The starting design is a 119-residue nanobody modelled against a DUF5666 domain-containing protein from Pseudonocardiaceae, where it lies across several strands and their adjoining loops.

Target sequence: MRKLLLLVPVVLLLSGCASEWNGEVRFKVRTIGEISSGPVVALDVDGDKPSGTLEQLTSGVTKPDQLPAGVKVGDVVVCSVRQHDANGFDGGNTETAIGPCKRA

Starting binder: QWQLVESGGGLVQAGGSLRLSCTASGFKISSKISGWYRQTAGNEREWVAFIFSDGSTDYADSVKGRFTISRDNAKNTVYLQMNSLKPEDTAVYYCATQTLDGYLYSLYWGQGTPVTVSS

Backbone model:
Amino acid sequence: MRKLLLLVPVVLLLSGCASEWNGEVRFKVRTIGEISSGPVVALDVDGDKPSGTLEQLTSGVTKPDQLPAGVKVGDVVVCSVRQHDANGFDGGNTETAIGPCKRA
Amino acid sequence: QWQLVESGGGLVQAGGSLRLSCTASGFKISSKISGWYRQTAGNEREWVAFIFSDGSTDYADSVKGRFTISRDNAKNTVYLQMNSLKPEDTAVYYCATQTLDGYLYSLYWGQGTPVTVSS
């Protein structure tokens, strides 16, 4: 971003690149369940929500292989999280990757 | 083109009940994790309940025992039965669907349906 974005009269048109956000986020394991493509783990943000995210992050879903072995519902983990704005008008245009995770 | 359309919100007295509906188009609601978030004025959206492809369900602690999520696959619709409503349940309720490709998830929202619970 550049000073150009703020100095040009058409400031809103400028970041043509996809935006990304990265951080570490503390989660509590909410549910270990399944979808049609296999097992999934649902997570709740534990404590304060991260700031500066592309989309509000209060919960998320990942695969069991991103979690430490033996995690159970109620356990707390700290996960790498990446968010990326995928260009699209179908709604849900932020993609979020949660993992890998470590025990807290 | 994916759409989620909520209905069933309104005004109800404490202790009363409402049933919210969310109908999806453009995708099969049974293939995703679908459910509900809610948002009070000035606060962030919080999750309420979700139903998984296998029919298993998950609820926020504040609504367990009072709310029931269900799905009708033939109508491509998810429901939230809200019983024993309290004034703190007042919020705009949003239908939401979580998609997962590998471990990369996206969250897709409806427009919301307001619920007011009077004391």
């Amino acid at each position: 971003m550049r000073k150009l974005l703020l100095l040009v009269p058409v400031v809103l048109l400028l970041s043509g690149c996809a935006s990304e956000w990265n951080g570490e986020v503390r989660f509590k394991v909410r549910t270990i369940g399944e979808i049609s493509s296999g097992p999934v783990v649902a997570l709740d943000v534990d404590g304060d929500k991260p700031s500066g995210t592309l989309e509000q992050l209060t919960s998320g879903v990942t695969k069991p292989d991103q979690l430490p072995a033996g995690v159970k519902v109620g356990d707390v983990v700290v996960c790498s999280v990446r968010q990326h704005d995928a260009n699209g008008f179908d709604g849900g245009n932020t993609e979020t990757a949660i993992g890998p995770c470590k025990r807290a | 083109q994916w759409q989620l359309v909520e209905s069933g919100g309104g005004l109800v007295q404490a202790g009363g009940s409402l049933r919210l509906s969310c109908t999806a188009s453009g995708f099969k609601i049974s293939s995703k994790i679908s459910g509900w978030y809610r948002q009070t004025a000035g606060n962030e959206r919080e999750w309420v309940a979700f139903i998984f492809s296998d029919g298993s369900t998950d609820y926020a602690d504040s609504v367990k025992g009072r709310f029931t999520i269900s799905r009708d696959n033939a109508k491509n619709t998810v429901y939230l039965q809200m019983n024993s409503l309290k004034p703190e349940d007042t919020a705009v309720y949003y239908c939401a669907t979580q998609t997962l490709d590998g471990y990369l998830y996206s969250l897709y929202w409806g427009q919301g349906t307001p619920v007011t619970v009077s004391s």

In CDR3, Leu100 rests on a hydrophobic patch of target Ile35, Val40 and Val61, while Tyr105 hydrogen-bonds to the backbone of target Ser59 and Thr96. In CDR2, Phe52 covers target Thr31 and Val40, and Asp58 forms a salt bridge with target Arg30. Ile33 of CDR1 and the framework's Tyr37, Glu44 and Trp47 add further contacts.

Residues belong to the binder unless marked as the target's, and numbering is sequential rather than by an antibody scheme. All structures and changes in binding here are predictions, not measurements. Each round edits the incumbent, the best design so far.

## Round 1

What follows from proline in place of Ser53 in CDR2 and phenylalanine in place of Tyr105 in CDR3?

The pair is predicted to be neutral, so the incumbent stays. The binder shifts: Pro53 now meets target Val61 and Thr96, while position 105 leaves target Ser59 and Thr96 for Gly33 and Ile35. With the pose changed, this says little about the tyrosine hydroxyl itself.

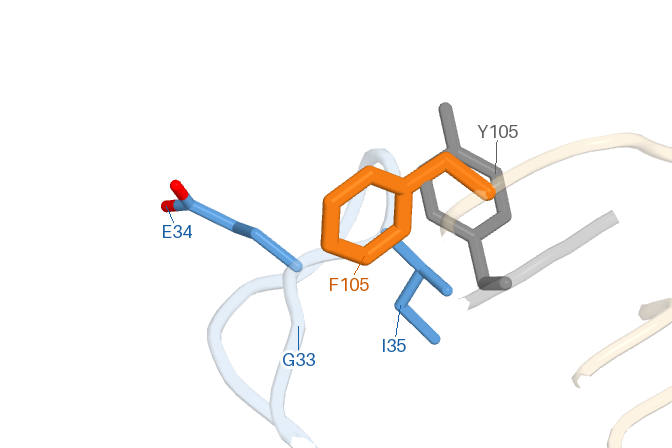
Phe105 (orange) in place of Tyr105 (gray, old binder laid onto the new pose), with target Gly33, Glu34 and Ile35 (blue). Dashes in these pictures mark polar contacts in a single prediction; a bond that most other predictions lack is treated as absent in the text.

## Round 2

How does CDR3 take leucine in place of Tyr105 and glutamine in place of Ser106?

The modelled interaction gets weaker, and the edits are dropped. No reliable pose emerges. Ser106 only grazes the target, so losing the well-connected tyrosine is the likelier cause, though unproven.

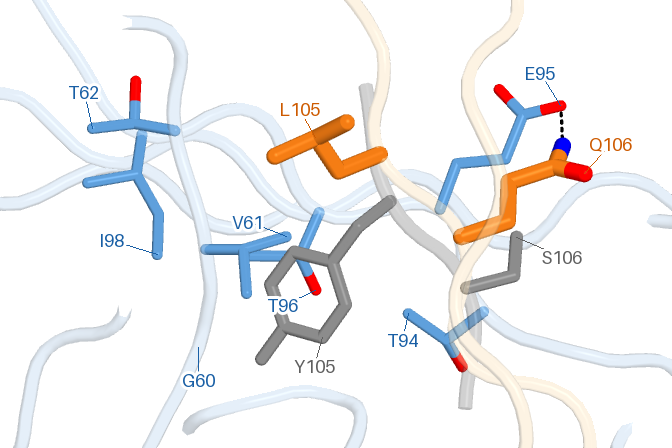
Leucine in place of Tyr105 and glutamine in place of Ser106, with target Gly60, Glu95 and Thr96.

## Round 3

What about asparagine in place of Tyr105 and valine in place of Tyr108, both in CDR3?

The predicted effect is neutral, and the incumbent stands. Asn105 keeps the backbone bond to target Thr96 and bonds to target Val61 instead of Ser59. Val108 gives up target Asp90, Gly91 and Gly92. Evidently these tyrosines can be replaced, perhaps helped by new bonds from Ser53.

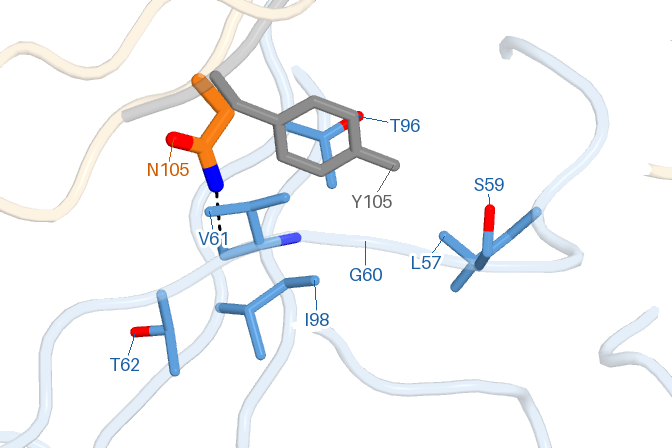
Asparagine in place of Tyr105, with target Ser59, Val61 and Thr96.

## Round 4

What comes of threonine in place of Phe52 in CDR2 and asparagine in place of Tyr108?

The pair is predicted to be harmful and is discarded. The binder's placement is uncertain, but since round 3 tolerates losing Tyr108, suspicion falls on removing the ring that covers target Thr31 and Val40.

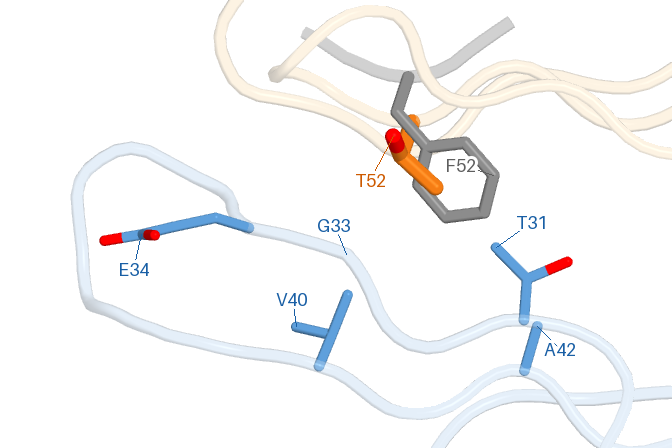
Threonine in place of Phe52, with target Thr31 and Val40.

## Round 5

How do phenylalanine in place of Leu100 and leucine in place of Tyr108 fare in CDR3?

They are predicted to be deleterious, so the incumbent remains. A rigid ring may fit the hydrophobic patch less well than leucine, but there is no trustworthy pose to check.

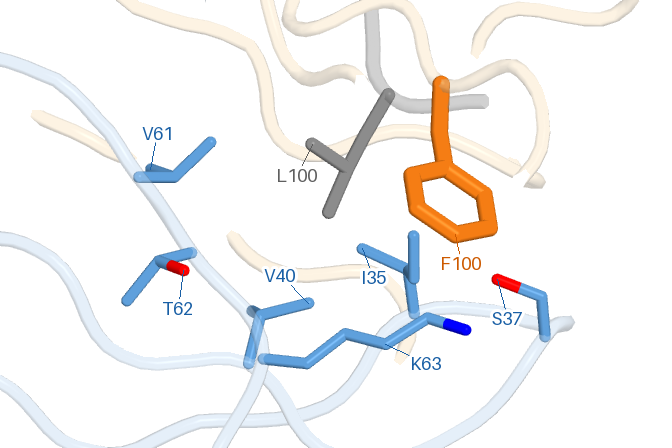
Phenylalanine in place of Leu100, with target Ile35, Val40 and Val61.

## Round 6

What happens with glutamate in place of Ser31 in CDR1 and asparagine in place of Tyr103 in CDR3?

The modelled interaction gets much stronger, making this the incumbent. Where serine only brushes target Ser36, Glu31 lies against it and bonds to it through its own backbone. Asn103 gives up the tyrosine's contact with target Lys63 but gains hydrogen bonds to the backbone of target Ile98. A shorter polar residue may let the loop approach that strand, though either edit could carry the gain.

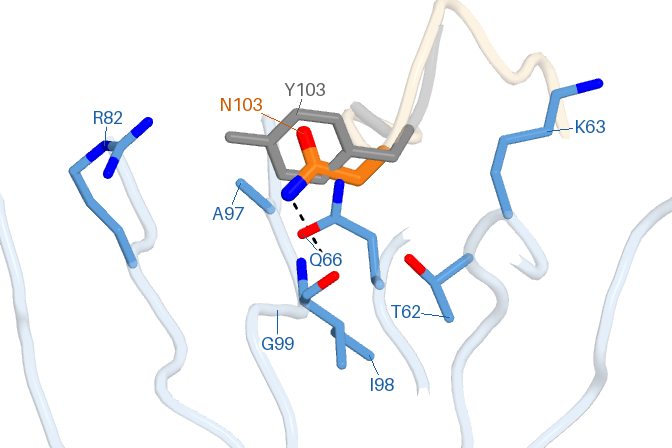
Asparagine in place of Tyr103, with target Gln66, Ala97 and Ile98.

## Round 7

What do isoleucine in place of Leu104 and arginine in place of Ser106 do in CDR3?

They are predicted to be beneficial, and both are kept. Arg106 makes salt bridges with target Asp90 and Glu95, where serine makes hardly any contact. Ile104 retains target Glu95 and Ala97 but loses Thr96. Charge pairing is a plausible explanation, although arginine is not tested alone.

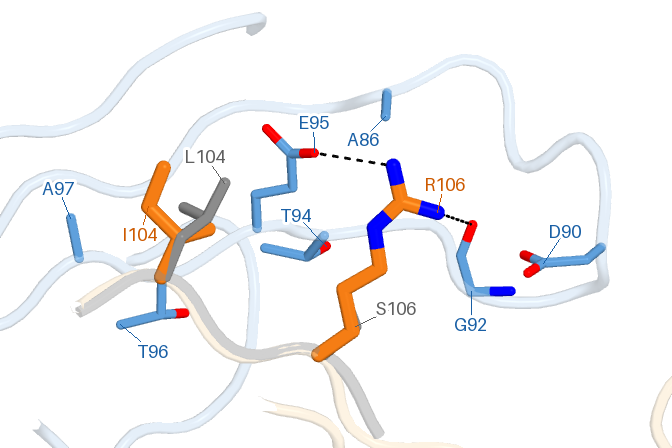
Isoleucine in place of Leu104 and arginine in place of Ser106, with target Asp90, Glu95 and Ala97.

## Round 8

How does the design respond to isoleucine in place of Ser56 in CDR2 and methionine in place of Leu100?

The modelled interaction strengthens, and both edits join the incumbent. Met100 touches the same residues as leucine, while position 56 goes from no steady contact to skimming target Thr31 through Gly33. Nearby, Phe52 and Asp54 gain target Gly33, and Asp54 bonds to the backbone of target Glu34, though some contacts elsewhere lapse. Flexible methionine may fit better, or CDR2 may settle closer.

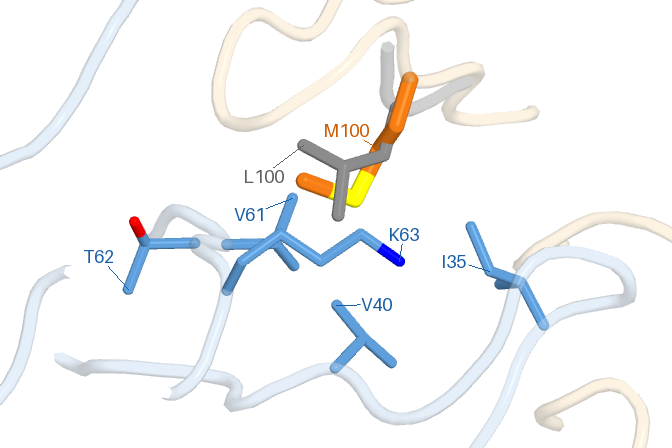
Methionine in place of Leu100, with target Ile35, Val40 and Val61.

## Round 9

What is the effect of aspartate in place of Glu31 and arginine in place of Leu107 in CDR3?

The modelled interaction is about the same, and neither is adopted. Asp31 still holds target Ser36, and Arg107 adds a bond to the backbone of target Ser59. An extra hydrogen bond need not improve a design.

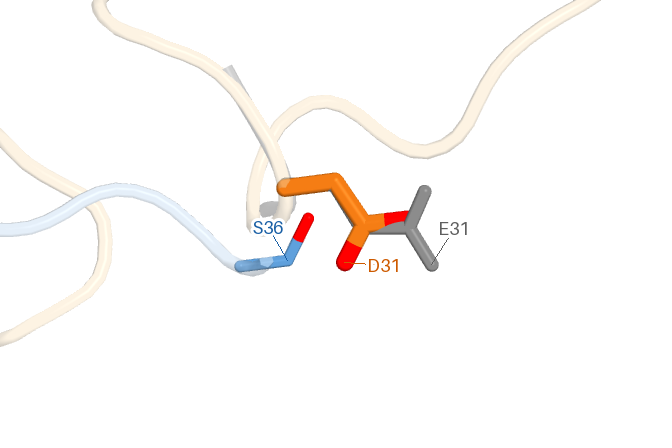
Aspartate in place of Glu31, with target Ser36.

## Round 10

What results from glutamine in place of Asp58 in CDR2 and tyrosine in place of Met100?

The pair is predicted to be strongly deleterious and is rejected. Uncharged Gln58 loses the salt bridge to target Arg30 and the hydrogen bond to target Thr31. Tyr100 stays on the hydrophobic patch but loses target Thr62 and Lys63. Both edits may contribute.

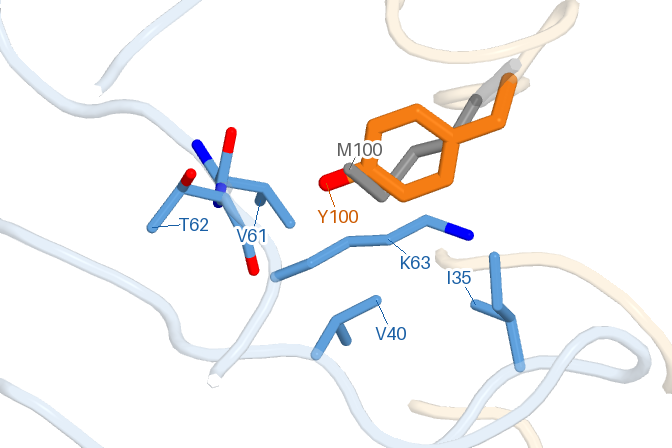
Tyrosine in place of Met100, with target Val61, Thr62 and Lys63.

## Round 11

How does aspartate in place of Glu31 combine with alanine in place of Gln98 in CDR3?

The combination is predicted to be harmless, but does not displace the incumbent. Asp31 preserves the backbone bond to target Ser36, while Ala98 loses target Val61. That contact may be minor, or offset by a new salt bridge from Glu44 to target Lys49.

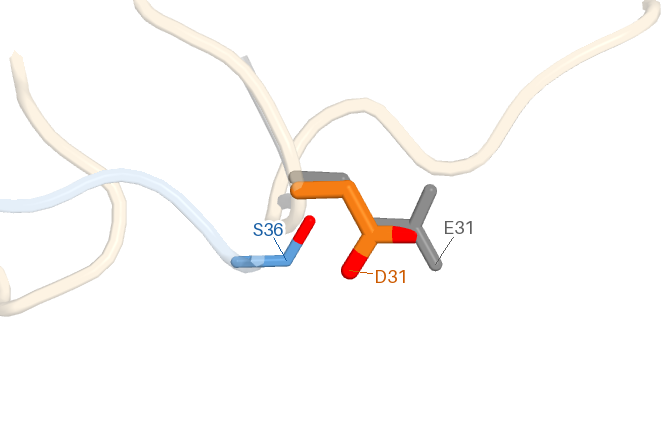
Aspartate in place of Glu31, beside target Ser36.

## Round 12

What about glutamate in place of Lys32 in CDR1 and serine in place of Asn103?

Predicted binding hardly moves, and the incumbent holds. Position 32 only skims target Ile35 with either charge. Ser103 trades the bond to target Ile98 for contact with target Lys63, suggesting that this bond is dispensable here.

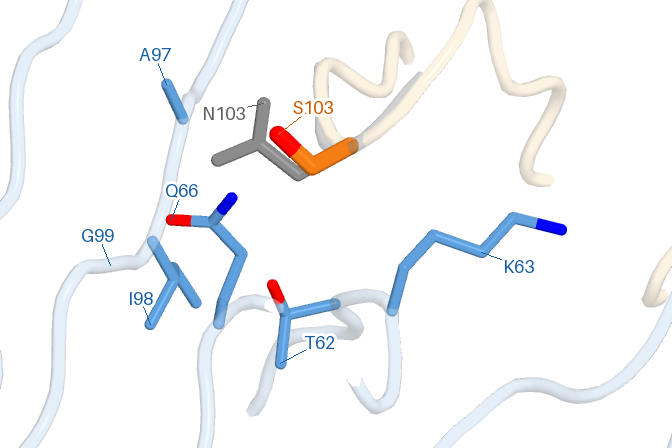
Serine in place of Asn103, with target Lys63, Gln66 and Ile98.

## Round 13

And if serine in place of Asn103 comes with tyrosine in place of Asp58?

The modelled interaction weakens, so neither is kept. Tyr58 lies against target Arg30, Thr31 and Ala42 but lacks aspartate's salt bridge and hydrogen bond. Since Ser103 is tolerated in round 12, those losses are the likelier cause.

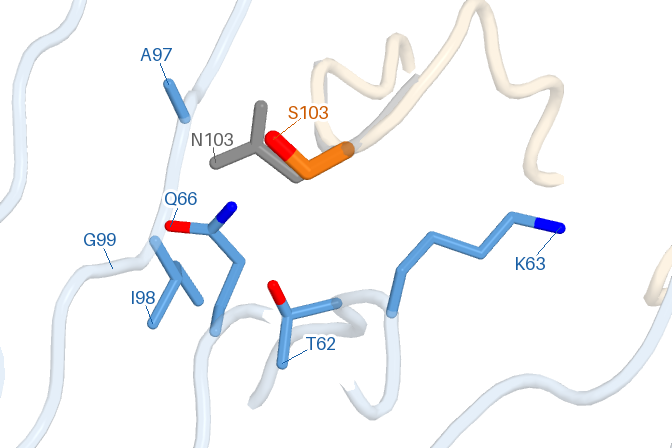
Serine in place of Asn103, near target Lys63 and Gln66.

## Round 14

What follows from leucine in place of Ile33 in CDR1 and threonine in place of Ile104?

The edits are predicted to be neutral and are set aside. Leu33 loosens contact with target Ile35 and loses Val40, while Thr104 keeps target Glu95 and adds Ala97. Small effects may cancel.

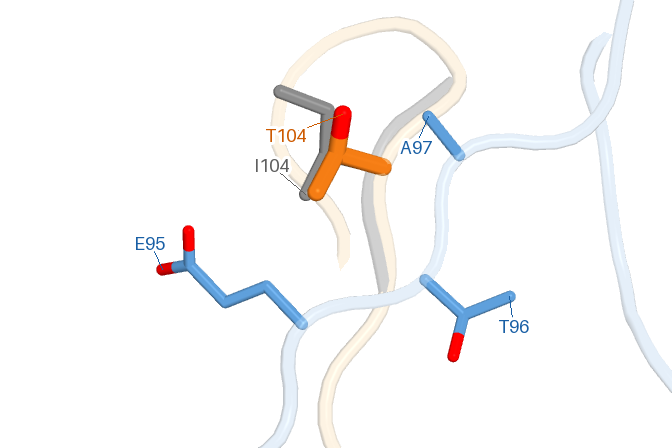
Threonine in place of Ile104, with target Glu95 and Ala97.

## Round 15

How does CDR3 take tryptophan in place of Met100 and histidine in place of Asn103?

The pair is predicted to be harmful, leaving the incumbent unchanged. Trp100 touches the same residues as methionine, and His103 loses the bond to target Ile98, as the tolerated serine does. The contacts do not explain the result, though it echoes the other aromatic edits at 100.

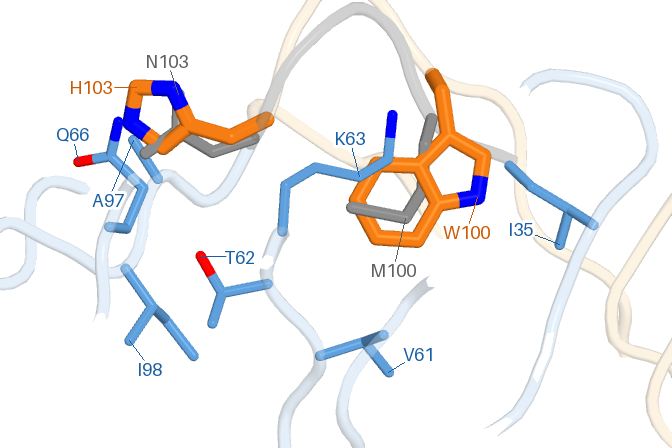
Tryptophan in place of Met100 and histidine in place of Asn103, with target Val61, Lys63 and Gln66.

## Round 16

What comes of tryptophan in place of Asp54 in CDR2 and aspartate in place of Gly102 in CDR3?

The modelled interaction gets much weaker, and both are dropped. Trp54 removes a like-charge pairing with target Glu34, but also loses the bond to its backbone and the contact with target Gly33. Position 102 still only grazes target Lys63, though replacing glycine could strain the loop.

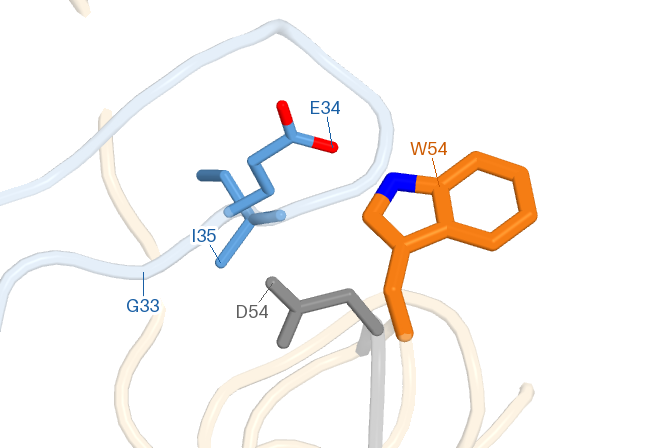
Tryptophan in place of Asp54, with target Gly33, Glu34 and Ile35.

## Round 17

What do aspartate in place of Glu31 and tyrosine in place of Lys32 do in CDR1?

They are predicted to be neutral, and the incumbent stays. Asp31 maintains the backbone bond to target Ser36, and Tyr32, like lysine, scarcely reaches target Ile35.

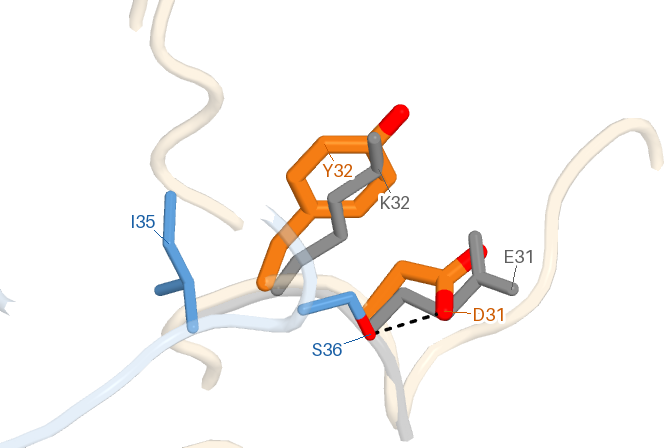
Aspartate in place of Glu31 and tyrosine in place of Lys32, with target Ile35 and Ser36.

## Round 18

How does CDR2 respond to leucine in place of Phe52 and lysine in place of Asp54?

The edits are predicted to be deleterious and are not kept. Leu52 gains target Ile35 but loses Thr31 and Ala42. Despite its opposite charge, Lys54 forms no salt bridge with target Glu34, and aspartate's bond to that backbone disappears. Glu31 also leaves target Ser36, so the cost may be spread out.

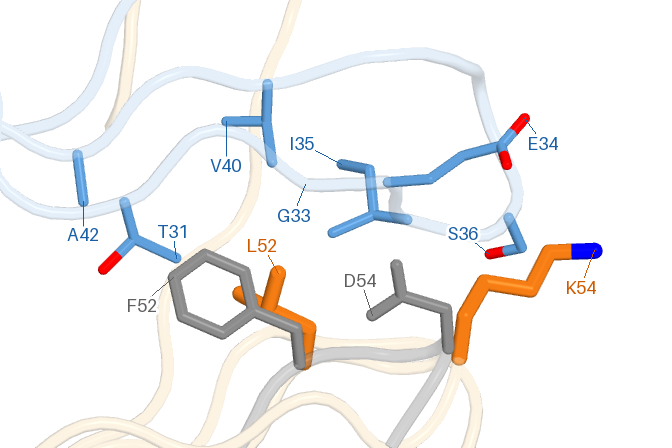
Leucine in place of Phe52 and lysine in place of Asp54, with target Thr31, Glu34 and Val40.

## Round 19

What happens with tryptophan in place of Lys32 and serine in place of Phe52?

The modelled interaction becomes far weaker, and the incumbent stands. Trp32 gains firmer contact with target Ile35, but Ser52 loses target Thr31, Val40 and Ala42. Position 32 tolerates other edits, so the missing phenyl ring is the probable cause.

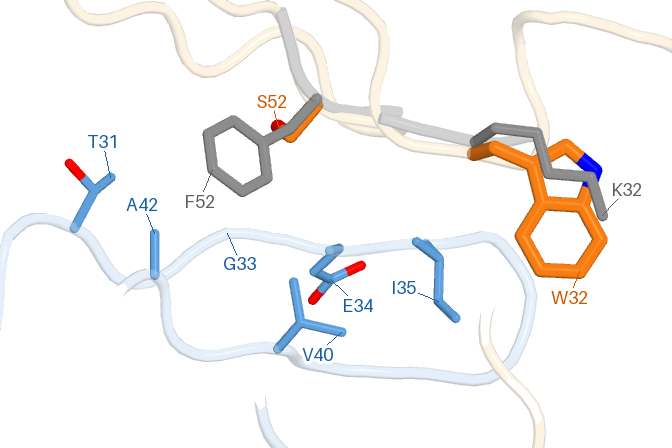
Tryptophan in place of Lys32 and serine in place of Phe52, with target Thr31, Ile35 and Val40.

## What the predictions favor

The best design comes from round 8 and is predicted to bind far better than the start. It carries Glu31, Ile56, Met100, Asn103, Ile104 and Arg106.

Final binder: QWQLVESGGGLVQAGGSLRLSCTASGFKISEKISGWYRQTAGNEREWVAFIFSDGITDYADSVKGRFTISRDNAKNTVYLQMNSLKPEDTAVYYCATQTMDGNIYRLYWGQGTPVTVSS

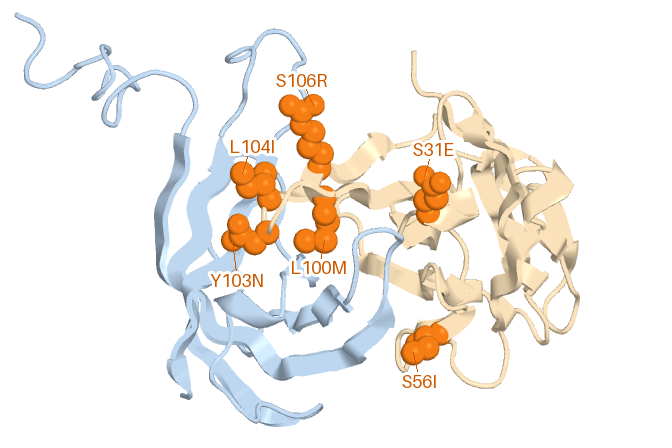
The final complex, with the target pale blue, the binder pale orange and the changed side chains as orange spheres.

Because the edits come in pairs, preferences at single positions are inferences. In CDR2, the predictions favor phenylalanine at 52 over target Thr31, Gly33, Val40 and Ala42, aspartate at 54 bonding to the backbone of target Glu34, and a negative charge at 58 facing target Arg30. In CDR1, either acidic residue serves at 31, whose backbone bonds to target Ser36.

In CDR3, they favor a flexible, non-aromatic hydrophobe at 100 on target Ile35, Val40 and Val61, and a small polar residue at 103. Tyrosine or asparagine at 105 maintains bonding to the target's backbone. Arginine appears useful at 106 beside target Glu95, although its salt bridges do not persist in the final model.

Positions 32, 98, 104 and 107 seem more forgiving. What the predictions discourage is shrinking Phe52, putting a bulky or positive residue at 54, neutralizing Asp58, or placing an aromatic ring at 100.